Mutations in a minibinder against a DUF192 domain-containing protein

The target is a DUF192 domain-containing protein from Rhodobacterales.

Target sequence: MGKRGSTAFIGATFATLGFAGASFAACSQDTVSVRGDFGSAQFTVAVADTIAERSLGLMFVEQMATMQGMLFVYERPQSVSFWMRNTLIPLDLVFVDETGVIRNMSAMAQPLDETPIFGGSDIQFVLEINGGLADRLGLDVGDEMQHISFGADAVWPCAPS

Starting minibinder, 83 residues: MKLTPEEHKEGRVAKEKLRKAIKEMKEAKAAGDKVGAEAALKEFKKVAKKSKKYFPPPLAGSSDGGLSLSEIVQELSKEVESI

Predicted starting complex, target first:
Amino acid sequence: MGKRGSTAFIGATFATLGFAGASFAACSQDTVSVRGDFGSAQFTVAVADTIAERSLGLMFVEQMATMQGMLFVYERPQSVSFWMRNTLIPLDLVFVDETGVIRNMSAMAQPLDETPIFGGSDIQFVLEINGGLADRLGLDVGDEMQHISFGADAVWPCAPS
Amino acid sequence: MKLTPEEHKEGRVAKEKLRKAIKEMKEAKAAGDKVGAEAALKEFKKVAKKSKKYFPPPLAGSSDGGLSLSEIVQELSKEVESI
């Protein structure tokens, strides 16, 4: 008899808290959220979702605000390599699969370094943020990302608009 | 050859103009505005020609080294033709 109240309380409370974190009327083009054992963080991003925009990237940017970045969006999962050609600030590169899970990171990619950085083979999204920030926040492989660009298979979906 | 700090500023100004032209192209395409898309392409080409030295072509075979400016022009031209 107490299990009915406890089951409804537990299921409604904890499942709702999990899905309350998924209640995302606030998903927008310019906001990326990340959650994991560290907690959660939000970044303000420019989105590069065409080959033309991705080709220009953050070249010649001399500074970004602490929580600013760029989200690179590919049409499908694929093998991804990045370089720091004409990139003037150190960056953390966060490589994300089609479901929004971080699969790899390259910390403190160095300005002007044209050595290719291989991100992975099933990558559909890449977040570039200020170098050192991923470590300071505690981002890790397996953390979950949210953005309006993630499709129906997202592990952390936006609410229907 | 290493760019000077002043050339980094010139590269940044050029990149901002190129990104603005791409944004205007996207907006024109979404609106079915071929004249606006052609104007955006013309601006992109003009800036790309003046700023070519800041955007050397990518390494051959790079899957994500990006396109050269001339390759981007080819892609944008296809988009204008599709309107």

Every structure and outcome described here is computed, and no binding has been measured.

Round 1 changes the binder's Gly11 to Ala in the first helix and Gly61 to Ala in a loop. Gly11 grazes the target's Phe60, and Gly61 has no lasting contact. The pair is superior by the score and becomes the running best. Ala11 now rests against Phe60, while Ala61 still lacks a steady partner. The added methyl group may suit the aromatic ring, and alanine favors a helix more than glycine does, though neither mutation is tested alone.

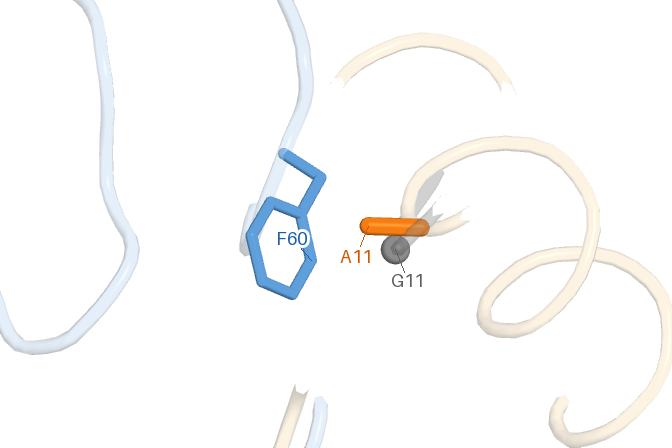
Gly11 to Ala beside the target's Phe60, with the old side chain in gray, the new one in orange and target residues in blue. Each close-up shows one of several predicted models, with close polar atoms joined by dashes; some don't hold up in repeat predictions, and the text doesn't count them.

In round 2, the binder's Lys15 goes to Leu and Pro56 to Gln. Lys15 lies against the target's Leu56 and Met59 and hydrogen-bonds to the backbone of Gly57, while Pro56 bonds through its backbone to the target's Arg85. These mutations are expected to hurt greatly. The binder shifts position. Gln56 keeps the backbone bond, and Leu15 touches the target's Leu56, Met59 and Phe60 but has no amino group to offer Gly57. Nonpolar contact alone may be a poor replacement for lysine, and removing proline may also loosen the loop.

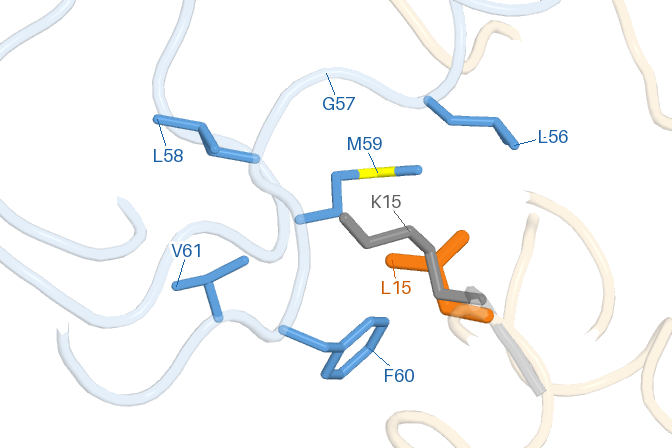
Lys15 to Leu beside target residues Leu56 through Val61.

Round 3 takes the binder's Arg12 to Asn and Pro57 to Gly. Arg12 brushes the target's Phe60 and Glu62, and Pro57 lightly touches its Arg85. The design is about level with the running best by the score and is not kept. Asn12 meets Phe60, and Gly57 has no steady contact. The binder's Lys15, Tyr54 and Pro56 lose hydrogen bonds, while its Pro58 gains one to Arg85 and its Leu3 and Leu18 add packing. These changes may roughly cancel.

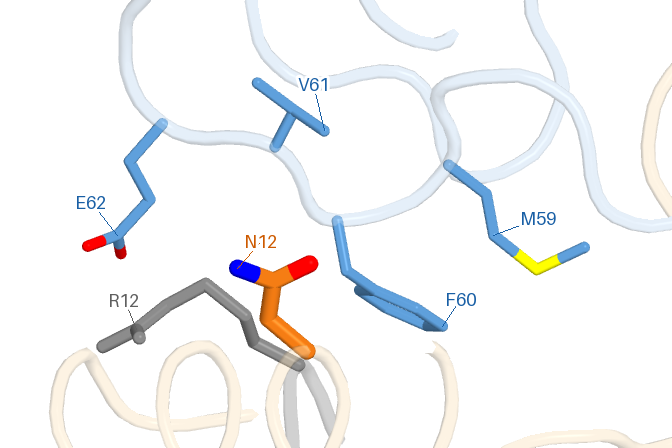
Arg12 to Asn near the target's Met59, Phe60, Val61 and Glu62.

Round 4 pairs Lys15 to Asn with Pro57 to Ser. In the running best, Lys15 reaches the target's Leu56, Gly57 and Met59, and Pro57 skims its Arg85. The result is inferior by the score. Asn15 touches Met59 and bonds to its backbone but loses Leu56 and Gly57, and Ser57 remains marginal. Together with round 2, this suggests that position 15 benefits from both a long carbon chain and a polar tip.

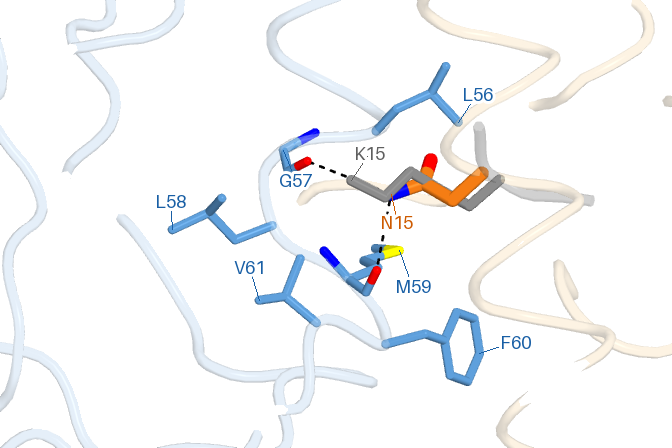
Lys15 to Asn alongside the target segment from Leu56 to Val61.

The mutations in round 5 are Leu67 to Met and Leu69 to Ile. The binder's Leu67, in the loop before the third helix, contacts the target's Ile51 and makes a backbone hydrogen bond to Ser55. Leu69, within that helix, just reaches the target's Leu56. The pair is expected to hurt. Met67 keeps Ile51 without the Ser55 bond, and Ile69 has no stable target contact. Isoleucine branches close to the backbone and may fit this helix less well, but the two effects cannot be separated.

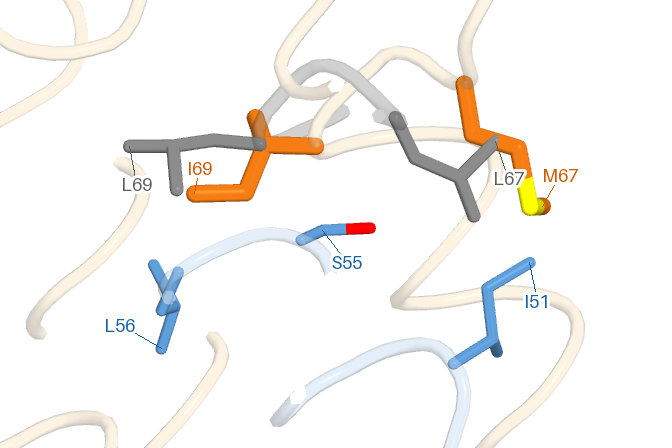
Leu67 to Met and Leu69 to Ile near the target's Ile51, Ser55 and Leu56.

Round 6 changes the binder's Phe55 to Tyr and Leu69 to Phe. Phe55 sits in a loop against the target's Met59 and Phe60, and Leu69 is at the edge of its Leu56. By the score, the design is far inferior. Both new residues keep the old contacts, so these explain little, although the binder's Leu67 loses its bond to the target's Ser55. A hydroxyl may be unwelcome on this nonpolar patch, or the ring at 69 may crowd the binder.

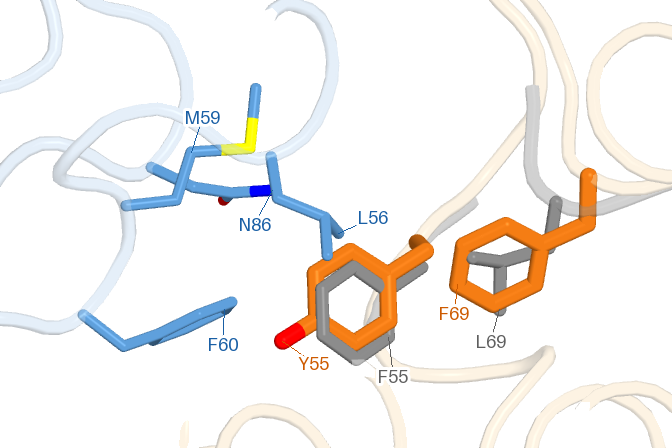
Phe55 to Tyr and Leu69 to Phe with the target's Leu56, Met59, Phe60 and Asn86.

Round 7 takes Leu18 to Ile in the binder's first helix and Leu76 to Phe in its third. The two leucines make only glancing contact, with the target's Leu56 and Ala52 respectively. A large loss is expected. The model cannot place this binder reliably, so no new contacts can be assigned. The leucines may matter mainly for packing the binder's helices together, where shape counts as well as hydrophobicity.

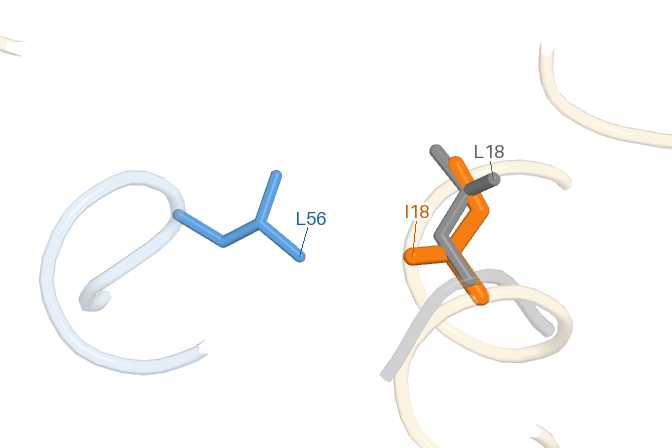
Leu18 to Ile near the target's Leu56.

In round 8, the binder's Leu18 goes to Asp and Leu69 to Gln. Both leucines lie at the fringe of the target's Leu56. This design is far inferior by the score, and its placement on the target is uncertain. Charged or polar groups probably disrupt a nonpolar cluster here. Since the hydrophobic replacements at these positions also occur in inferior designs, leucine's particular shape may matter too.

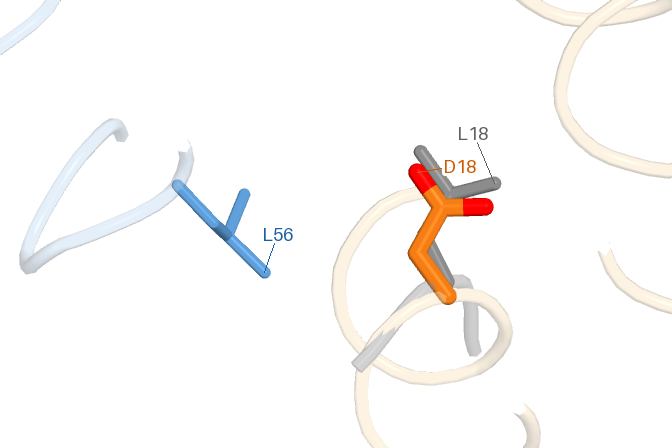
Leu18 to Asp next to the target's Leu56.

Round 9 combines Arg12 to Ile with Lys26 to Arg, both in the binder's first helix. Arg12 lightly contacts the target's Phe60 and Glu62. Lys26 forms salt bridges with the target's Asp49 and Glu53 and lies along Thr50 and Glu53. The combination is expected to hurt considerably. Arg26 preserves both salt bridges but loses the packing, and Ile12 touches Glu62, while the binder's Tyr54 leaves Phe60. The acidic site may need lysine's slimmer shape as well as its charge, though Ile12 could share the cost.

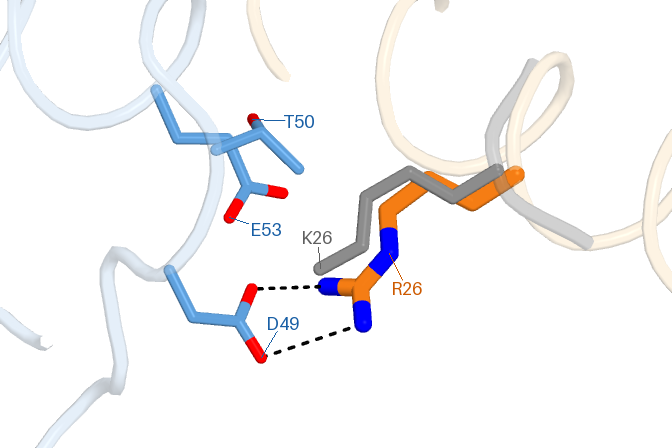
Lys26 to Arg facing the target's Asp49, Thr50 and Glu53.

Round 10 changes the binder's Phe55 to Val and Ile72 to Asn. Phe55 covers the target's Met59 and Phe60, and Ile72, in the third helix, meets its Ala52 and Ser55. The outcome is far inferior by the score. No dependable arrangement of the complex emerges. Valine is much smaller than phenylalanine and asparagine is polar, so the pair plausibly weakens two hydrophobic contacts at once.

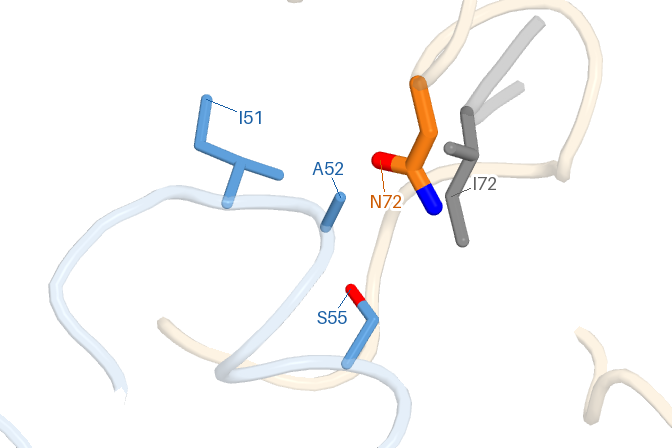
Ile72 to Asn near the target's Ile51, Ala52 and Ser55.

Round 11 takes the binder's Pro57 to Asn and Leu67 to Met. Pro57 grazes the target's Arg85, while Leu67 touches its Ile51 and bonds to Ser55. These mutations are expected to hurt badly. Met67 again keeps only Ile51, Asn57 has no lasting contact, and the binder's Pro56 and Pro58 both lose hold of Arg85. The loop may be less well positioned, although the level result with glycine in round 3 argues against a strict need for proline at 57.

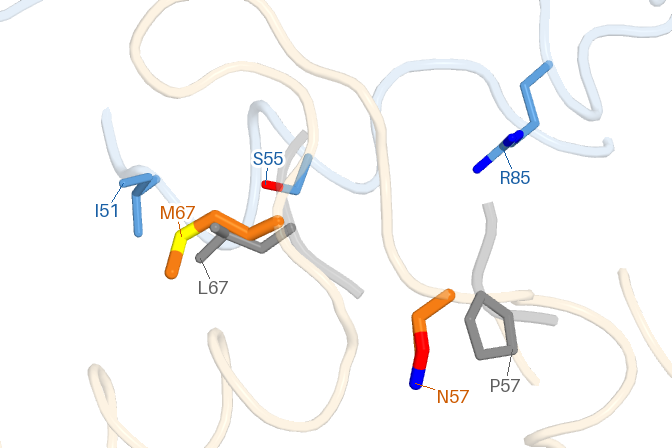
Leu67 to Met and Pro57 to Asn with the target's Ile51, Ser55 and Arg85.

In round 12, the binder's Arg19 goes to Lys and Phe55 to Trp. Arg19, in the first helix, hydrogen-bonds to the backbone of the target's Val47, and Phe55 rests on its Met59 and Phe60. The score places this design far below the running best. Lys19 loses the bond and only brushes the target's Leu56, while Trp55 adds Leu56 to the old contacts. The lost bond may be responsible, or the larger ring may fit poorly. Tyr, Val and Trp at 55 all accompany large losses, though each comes with a second mutation.

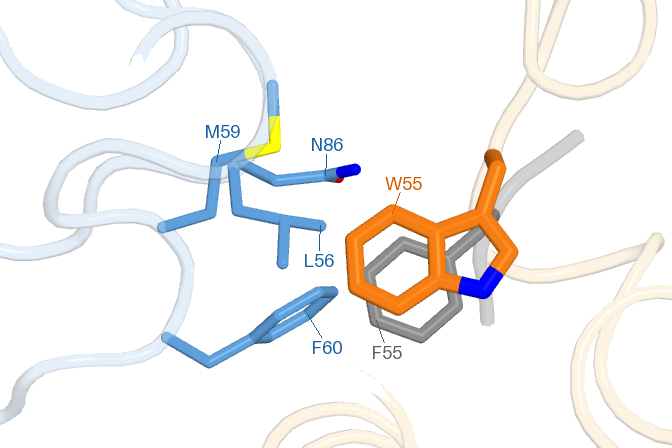
Phe55 to Trp among the target's Leu56, Met59, Phe60 and Asn86.

Round 13 pairs Leu67 to Met with Ile72 to Leu. The binder's Leu67 contacts the target's Ile51 and Ser55, and Ile72 contacts its Ala52 and Ser55. The pair is expected to help, and both mutations enter the running best. Met67 and Leu72 each touch Ile51, and Leu72 retains Ala52. The binder's Phe55 also gains the target's Leu56, and its Pro58 forms a backbone bond to Arg85. Because Met67 appears in two inferior designs, Leu72 is the likelier contributor, perhaps by fitting the nonpolar face of the target helix better.

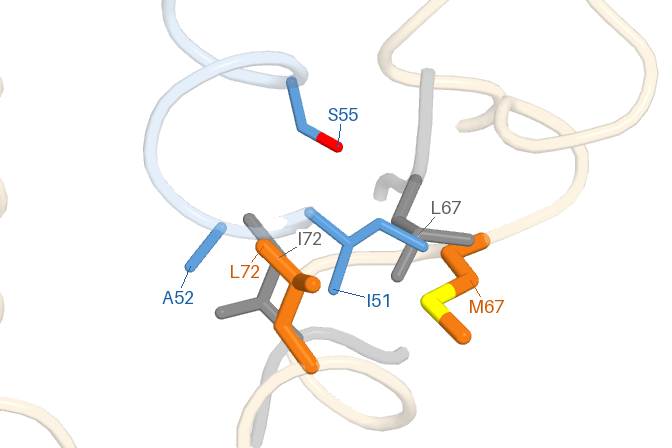
Ile72 to Leu and Leu67 to Met against the target's Ile51, Ala52 and Ser55.

Round 14 changes the binder's Arg12 to Tyr and Ser62 to Glu. In the updated running best, Arg12 forms a salt bridge with the target's Glu62, and Ser62, in a loop, touches its Ser81. This design is inferior by the score. Tyr12 trades the salt bridge for contact with the target's Phe60 and Val61, and the binder's new glutamate finds no steady partner. The binder's Leu59 and Pro58 also lose interactions, which suggests that a larger, charged residue unsettles the loop.

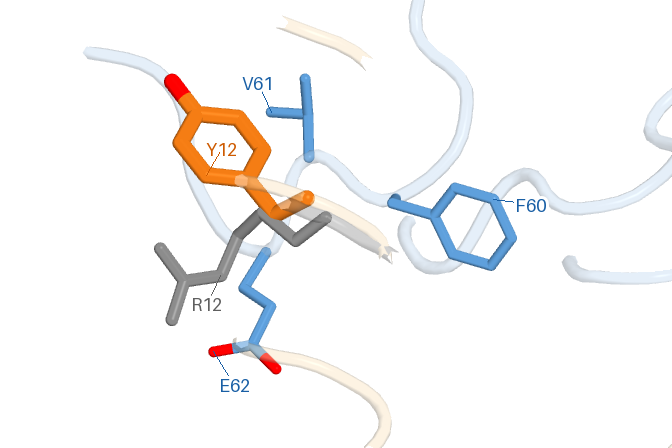
Arg12 to Tyr beside the target's Phe60, Val61 and Glu62.

Round 15 takes the binder's Asp64 to Asn and Leu72 to Ile. Asp64, in a loop, touches the target's Ile51 and forms a salt bridge with Arg54, while Leu72 contacts its Ile51 and Ala52. The mutations are expected to hurt. Neutral Asn64 bonds instead to the backbone of the target's Ser79 and Ser81, and Ile72 keeps only Ala52. The result is consistent with a preference for leucine at 72, though the change at 64 may contribute.

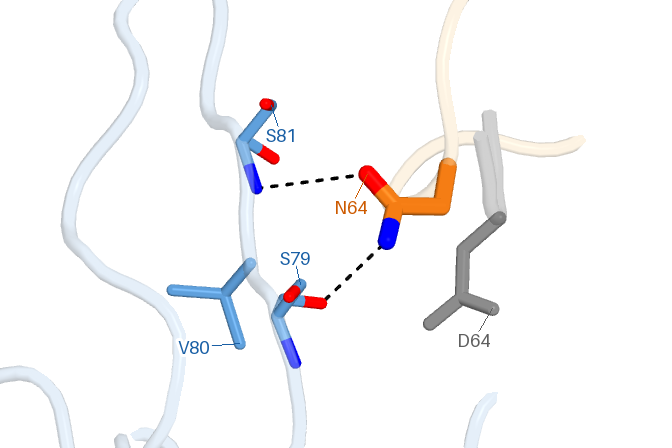
Asp64 to Asn near the target's Ser79, Val80 and Ser81, with the old binder laid onto the new pose.

Round 16 combines Arg12 to Tyr with Ala60 to Ser. The binder's Arg12 pairs with the target's Glu62, and Ala60, in a loop, skims its Ser55 and Trp83. The design is superior by the score and becomes the running best. Tyr12 again lies on the target's Phe60 and Val61, a nonpolar surface suited to a ring, and Ser60 only grazes Trp83. The binder's Lys15 gains packing with the target's Met59, while its Asp64 loses the Arg54 salt bridge. Since round 14 also contains Tyr12, the contrast comes from the loop mutations: Glu62 in the binder may be harmful, Ser60 may be helpful, or both.

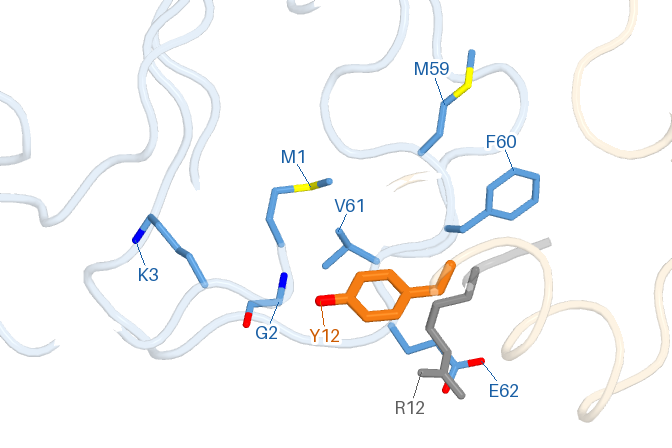
Arg12 to Tyr with the target's Met59 through Glu62 and Met1 through Lys3.

The round 16 design is the overall best. It carries Ala11, Tyr12, Ser60, Ala61, Met67 and Leu72, is far superior to the start by the score, and has a confidently predicted interface.

Final sequence: MKLTPEEHKEAYVAKEKLRKAIKEMKEAKAAGDKVGAEAALKEFKKVAKKSKKYFPPPLSASSDGGMSLSELVQELSKEVESI

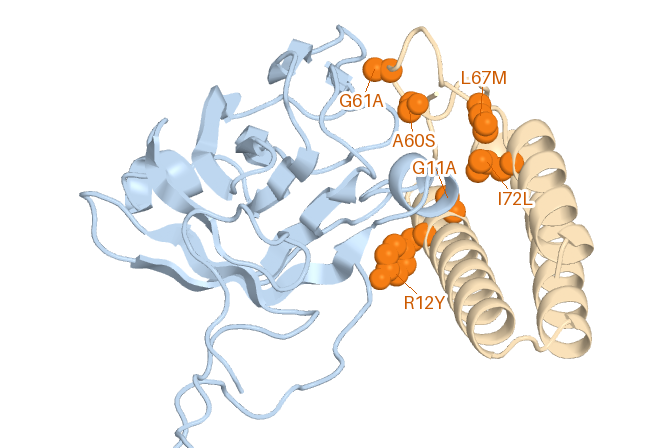
The whole final complex, with the target in pale blue, the binder in pale orange and side chains that differ from the start as orange spheres.

The predictions favor a binder that covers the target's Leu56, Met59 and Phe60 with nonpolar groups: small Ala11, aromatic Tyr12 and Tyr54, and Phe55. They favor the binder's Lys15 for packing there while bonding to the target's backbone, and its Lys26 for the target's acidic Asp49 and Glu53. Along the target's Ile51 and Ala52, the preferred design uses flexible or aliphatic side chains, namely Ile22, Met67 and Leu72. Its prolines at 56 to 58 present backbone to the target's Arg85, with Pro58 and small Ala61 against Trp83.

With the caution that every mutation is tested in a pair, the predictions disfavor replacing the binder's Lys15, Arg19, Lys26 or Phe55, even with similar residues. They also weigh against altering its leucines at 18, 69 and 76, or placing a polar residue at 72 or glutamate at 62.